# Tuning a nanobody against the helical face of a phage tail assembly protein

The chemical problem on this bacterial phage tail assembly protein is that greasy and polar groups share one mostly helical surface. Phenylalanines and small aliphatic side chains lie among glutamines, threonines, carboxylates and a lysine. A binder has to cover the hydrophobic parts without leaving the polar ones stripped of water and short of partners.

Target sequence: MASKPRPTETIDLAYEVEIDGVSVDSLTMRRPTVRDQMIVDKMKGTDTEKAVKFFANLCEVSPSTIEALDTVDFTRLSEVLQDFQSPPSTT

Starting nanobody (VHH): QVQLQESGGGLVQAGGSLRLSCAASGRRSGSYGMGWFRQAPGKEREFVAAVNFVLGKTYNADSVKGRFTISRDNAKNTVSLQMNSLKPEDTAVYYCAAASLVDLEEEAFVYWGQGTQVTVSS

Here is the predicted structure of the unmutated complex.
């Protein structure tokens, strides 16, 4: 049986970042799994440090990439994540 | 920029229950978390409960642990506070707040509602 594709969401960055000489102007976030949540639940550190790791894993980039984001772009990642975690609309 | 609207306050007898709701709206609705604070007359505002939207964690002040439950509602950027086993000392204005930082320290809550009165009578 063919599985349903898991949707991803692409975030166009308001402020590009440069990682290892390469410009990054967008990130693509996959839907979180229970494993993703378990990895960050077990971390020590501040909630910000955990969030950086969480987004890095979901976007499949280095934590340094997430750390380099403008805060407006970090907020957009949070909004995309919240959309993934919302139950299906009843309307 | 973010607007917070509380509902569900009122008068209730000791031992009773109330459910508060708060919805965030506006240009950039959906901070990193939302929570509830309360302020009784003549007292400092105090933390009650919060939910972290990024990490999915909830936090409760010790004074309400086991009695109050914060939850994220089906609607995006909406939280509810179920208040059970209410006591007269729970009487306060309850404020919904939204955080601009992932670390939900009190200083992270920068968007505030107008408050809703909860009164618990003996």

All structures and outcomes here came from computation, and none was measured experimentally. Numbering runs sequentially along each chain and follows no antibody scheme. Each design was built on, and compared with, the best one so far, called the incumbent.

## 1. N52->D

N52->D was predicted to be strongly unfavorable for binding. N52, in CDR2, had only grazed target D47, and the mutant could not be placed reliably on the target. Bringing one carboxylate near another may have hurt, but there were no new contacts to check that against.

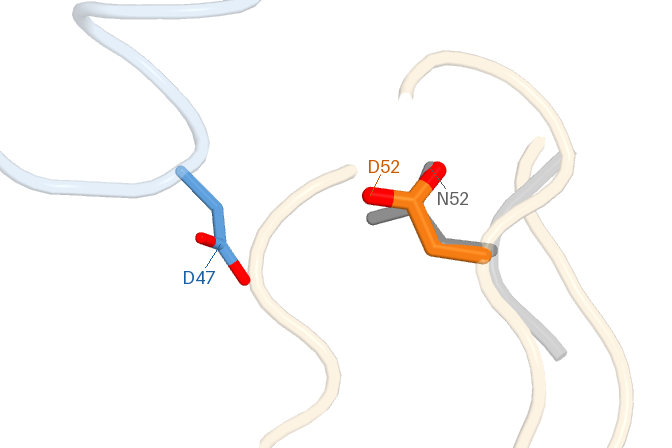
N52->D near target D47, with the old side chain in gray, the new one in orange and the target's residues in blue. Only one of the repeated predictions is pictured each time, with dashes for its possible hydrogen bonds; some don't hold up in repeat predictions, and the text doesn't count them.

## 2. G56->R

Our calculations indicated that G56->R favored complex formation. The CDR2 glycine had made no lasting contact, whereas arginine lay against target Q37 and Q85, so its long side chain probably helped by covering polar surface that glycine could not reach. Binder L55 also picked up target A51. That came at a price, including the hydrogen bond from framework R72 to target Q85 and the contact of framework N74 with target P87. This design became the incumbent.

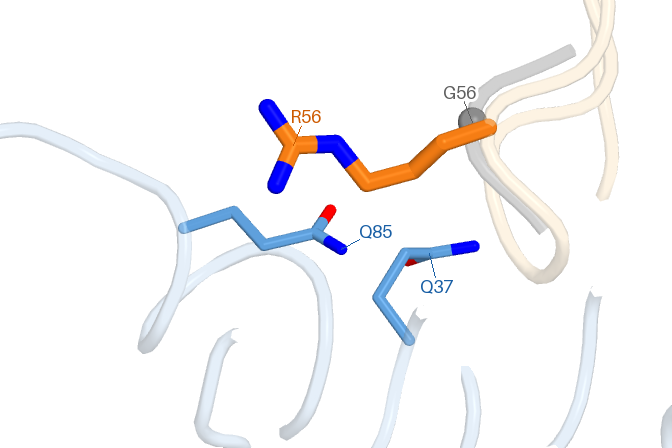
G56->R with target Q37 and Q85.

## 3. G30->D + V54->T + L55->V

With G30->D + V54->T + L55->V, the interaction was predicted to be heavily disfavored, and no trustworthy complex emerged. G30 in CDR1 had been peripheral, but the two CDR2 residues were well engaged. V54 had rested on target A51, F55 and L81, while L55 had lain across target D47, K50 and A51 and hydrogen-bonded to Q37 through its backbone. Making one polar and shortening the other plausibly spoiled that fit, though the three mutations could not be separated.

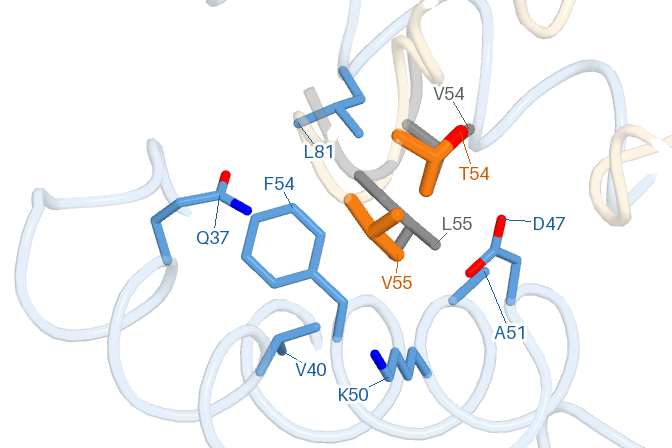
V54->T and L55->V among target Q37, D47, K50, A51, F54 and L81.

## 4. S29->I

The computed effect of S29->I on binding was roughly neutral. Neither serine nor isoleucine at this CDR1 position kept hold of the target, so the added hydrophobic bulk apparently had nothing to cover. Binder R56 lost touch with target Q85, and the mutation was not kept.

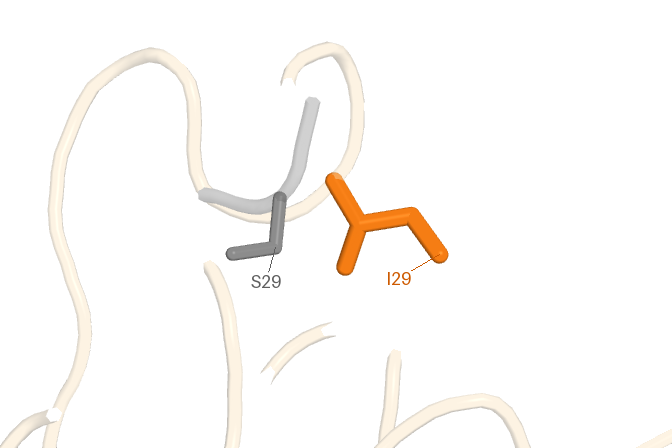
S29->I, with no target residue close enough to be drawn.

## 5. F53->A

The calculations indicated that F53->A strongly disfavored complex formation. The CDR2 ring had leaned on target Q82, and with only a methyl group left, the model found no convincing binding mode. An aromatic face can stack against a glutamine side chain, which alanine is too small to imitate.

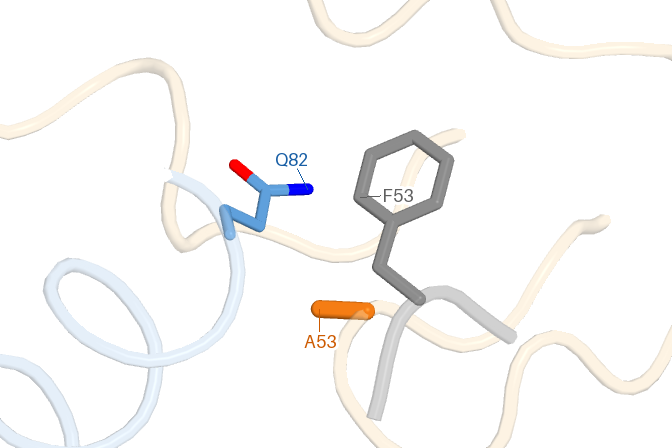
F53->A beside target Q82.

## 6. F53->Q

Under F53->Q, binding was expected to suffer greatly. Glutamine could in principle hydrogen-bond with target Q82, yet the complex could not be modelled with confidence. This suggested that a polar partner was no substitute for the broad, flat surface of the ring.

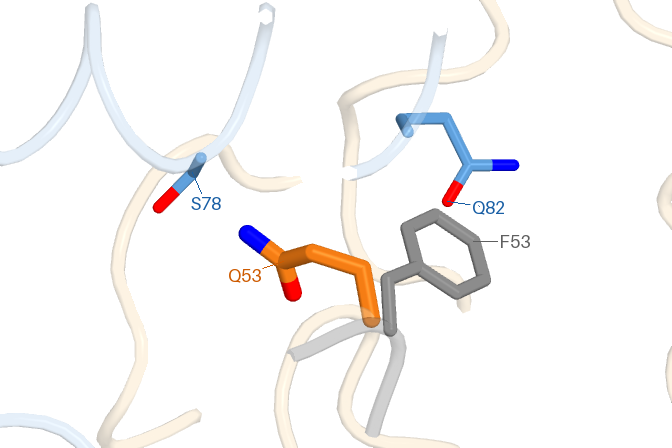
F53->Q with target S78 and Q82.

## 7. V54->Q

V54->Q came out as highly unfavorable for predicted binding, again without a dependable structure. Valine had occupied the hydrophobic patch formed by target A51, F55 and L81. Glutamine is longer and carries an amide that is costly to bury, so both shape and polarity probably counted against it.

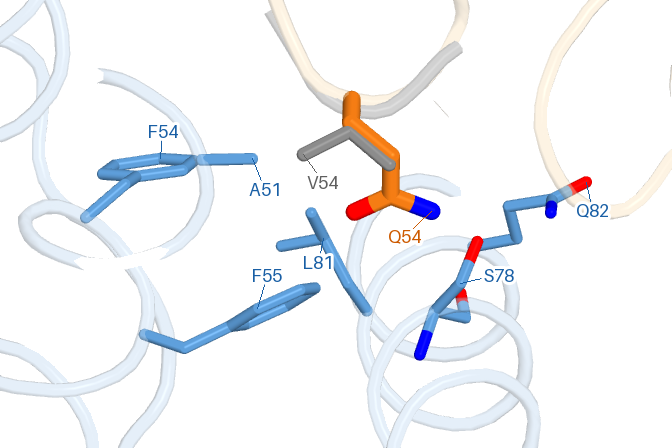
V54->Q laid onto the earlier design's pose, among target A51, F54, F55, S78, L81 and Q82.

## 8. F53->N

Our calculations put F53->N far behind the incumbent. The shorter amide did no better than glutamine at replacing the ring on target Q82, and the binding mode stayed unresolved. Since small and polar replacements both fared poorly, the ring itself seemed to matter, perhaps also as a support for the CDR2 loop.

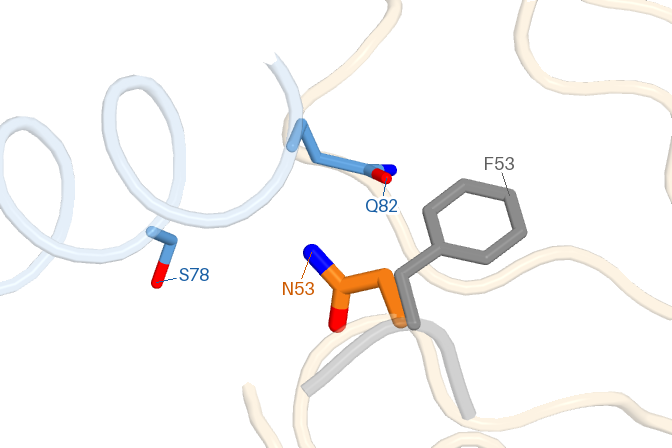
F53->N with target S78 and Q82.

## 9. N52->R

With N52->R, the interaction was predicted to be strongly disfavored. Arginine might have paired with nearby target D47, but no credible complex formed. Because both charges had now done badly, repulsion alone could not account for this position. A small neutral residue may be needed to fit here or to shape the loop, something its faint target contact did not reveal.

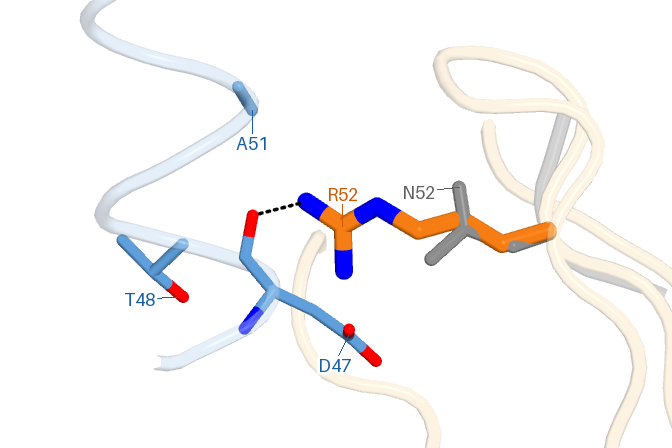
N52->R near target D47, T48 and A51.

## 10. Y32->F

The predicted effect of Y32->F was favorable for binding. The CDR1 tyrosine had sat against target F74, T75 and S78 and hydrogen-bonded to T75. Phenylalanine gave up that bond but kept the same packing, while binder R28 gained a salt bridge to target E79 and binder V102 made contact with target F74. The hydroxyl was apparently dispensable, and a plain ring may have settled better beside the target's own phenylalanine. This became the incumbent, carrying G56->R with it.

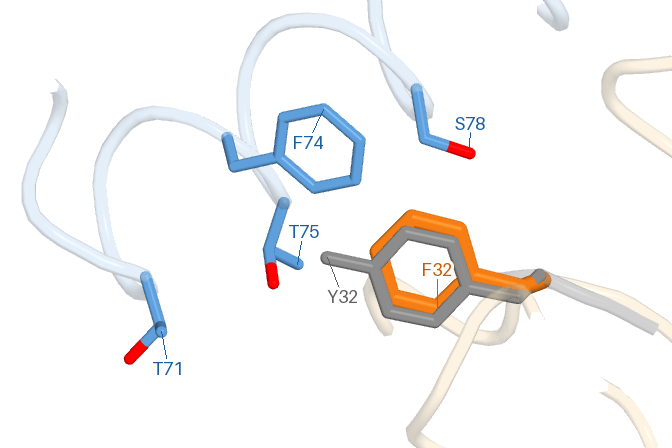
Y32->F against target T71, F74, T75 and S78.

## 11. G30->H + L55->Y + K57->R

The calculations indicated that G30->H + L55->Y + K57->R strongly disfavored the complex. H30 added hydrogen bonds to target S78 and Q82, and Y55 reached target V40 and F54 and bonded to D47. However, the backbone bond from binder position 55 to target Q37 disappeared, as did the contact of binder R56 with Q37. In CDR2, R57 lost the salt bridge that lysine had made to target D47, yet stayed near the like charge of target K50. The new contacts apparently did not make up for the old ones, though no single mutation could be blamed.

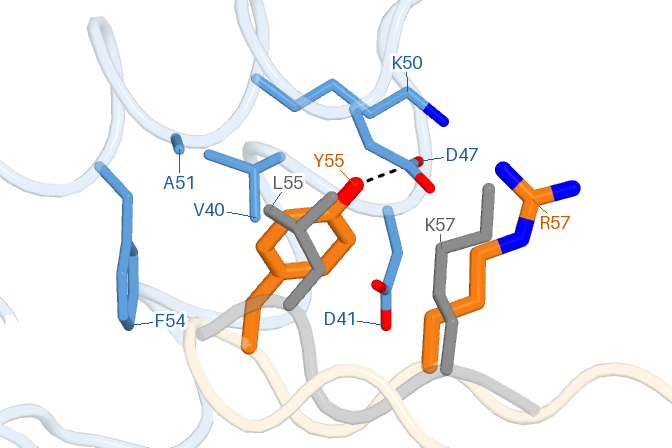
L55->Y and K57->R among target V40, D41, D47, K50, A51 and F54.

## 12. L55->F

Under L55->F alone, binding was expected to be much weaker. The ring kept leucine's contacts with target D47, K50 and A51 and added V40, but the backbone bond to Q37 was lost, as it had been with tyrosine. Binder R56 also let go of target Q37, V54 of target A51, and R28 of target E79. A bulky ring probably shifted CDR2 out of position.

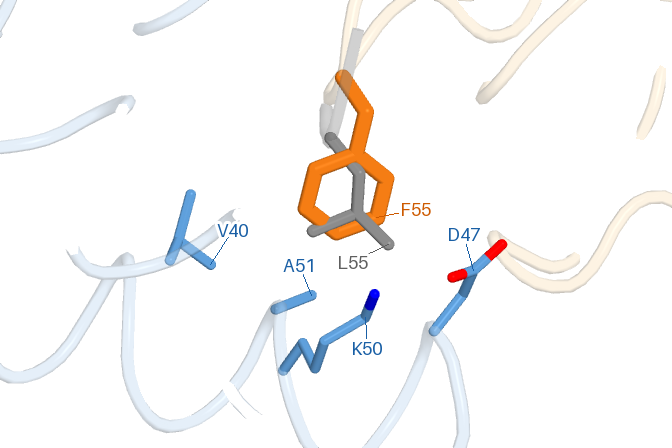
L55->F against target V40, D47, K50 and A51.

## 13. V102->S

V102->S was computed to be unfavorable for binding, though less drastically. The CDR3 valine had nestled among target T48, A51 and F74, whereas serine offered only a hydrogen bond to T48. Binder S31 and D103 gained backbone-mediated bonds to target S78 and T48, respectively, but these seemed poor compensation for the lost hydrophobic cover.

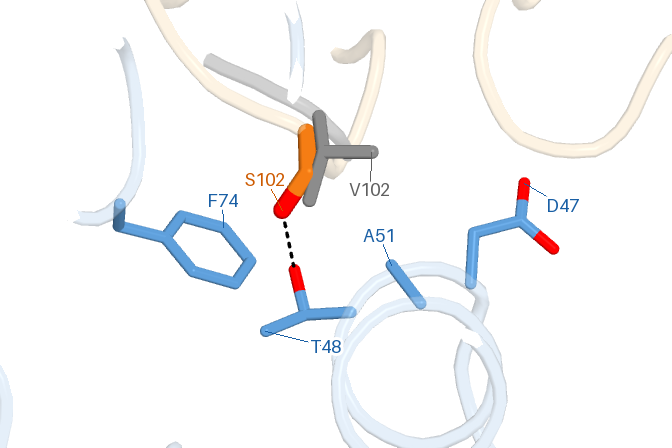
V102->S with target D47, T48, A51 and F74.

## 14. G30->S + K57->N + D103->Y

Our calculations indicated that G30->S + K57->N + D103->Y was a large setback for complex formation. S30 settled against target E79, but N57 could not keep the salt bridge to target D47. In CDR3, D103 had hydrogen-bonded to the backbone of target D47 and T48 and to the T48 side chain, while tyrosine merely rested against D47. Either polar loss could have driven the result.

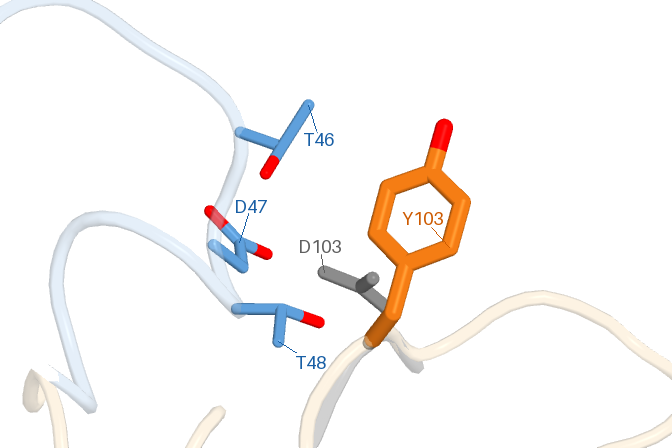
D103->Y near target T46, D47 and T48.

## 15. R56->K + Y59->N + D103->P

With R56->K + Y59->N + D103->P, the interaction was predicted to be far poorer. K56 only brushed target Q37 and Q85. N59, in CDR2, lost the hydrogen bond that the longer tyrosine had made to target D47, and P103 had no polar side chain for target D47 and T48. All three weakened their contacts, so their shares of the damage remained unknown.

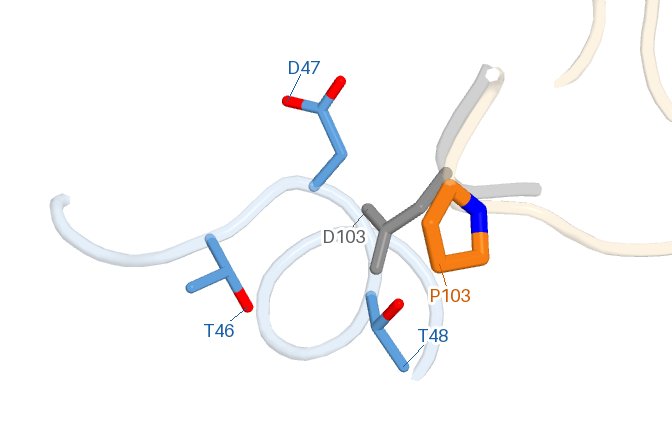
D103->P near target T46, D47 and T48.

## 16. F53->D + L55->N + K57->R

The modelled effect of F53->D + L55->N + K57->R was strongly unfavorable, with no reliable placement on the target. It removed the ring on target Q82, made position 55 polar and replaced the lysine paired with target D47. Given the earlier single mutations, losing binder F53 may have been enough by itself.

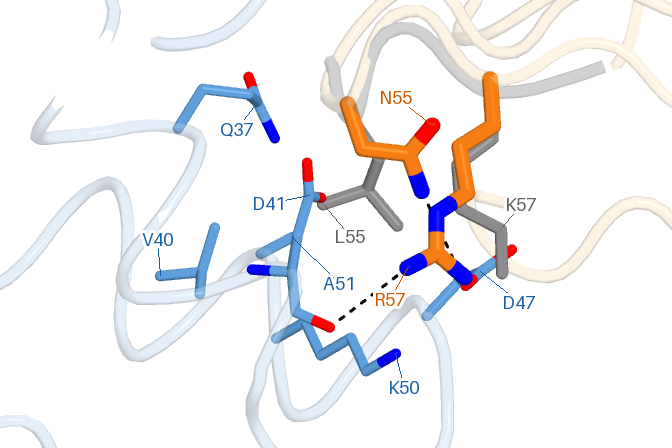
L55->N and K57->R among target Q37, V40, D41, D47, K50 and A51.

## 17. S31->I + L101->N + E107->R

The calculations indicated that S31->I + L101->N + E107->R favored complex formation. I31, in CDR1, kept serine's backbone hydrogen bond to target Q82. In CDR3, leucine and glutamate had been clear of the target; N101 only skimmed target T48, and R107 stayed clear. Binder R28 lost its salt bridge to target E79, and V54 its contact with target A51. The contacts did not explain the gain, which could not be assigned to any one mutation. The design became the incumbent.

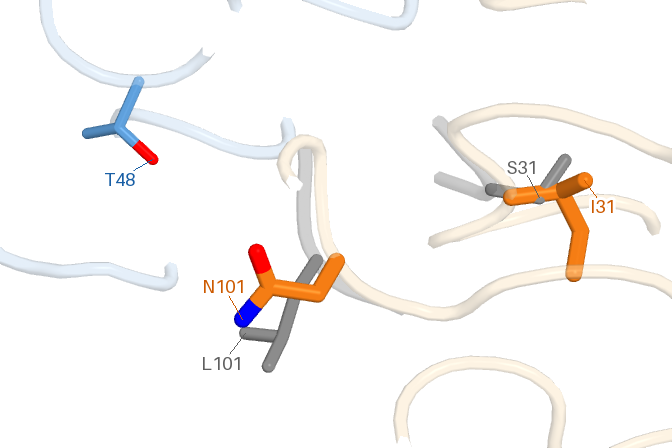
S31->I and L101->N, with target T48.

## What this target wants from a binder

The best design overall carried S31->I + Y32->F + G56->R + L101->N + E107->R. It was predicted to bind far better than the starting nanobody, with a confidently modelled interface.

Final sequence: QVQLQESGGGLVQAGGSLRLSCAASGRRSGIFGMGWFRQAPGKEREFVAAVNFVLRKTYNADSVKGRFTISRDNAKNTVSLQMNSLKPEDTAVYYCAAASNVDLEERAFVYWGQGTQVTVSS

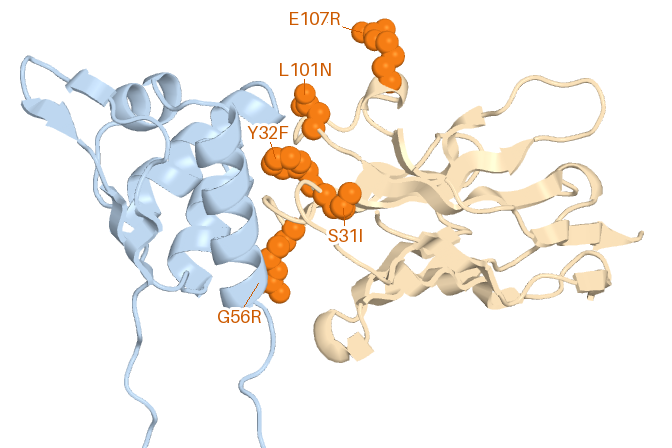
The final complex, with the target in pale blue, the binder in pale orange and the side chains that differ from the start as orange spheres.

The predictions favored a closely fitted CDR2: a small neutral N52, an aromatic F53 on target Q82, a compact hydrophobic V54 at target F55, and L55 positioned so that its backbone reached target Q37. Arginine at 56 extended that surface over target Q37 and Q85. From the other loops, they favored F32 and V102 as nonpolar cover around target F74.

The favored designs also kept K57, Y59 and D103 engaged with target D47 and T48, even though D103 lay near the like charge of D47. Those three were only changed in combinations, so their individual importance is less certain.

The predictions argued against charge at binder position 52, small or polar residues at 53, polar ones at 54 and 102, and an aromatic ring at 55. Extra contacts offered little when they came at the expense of the existing CDR2 fit.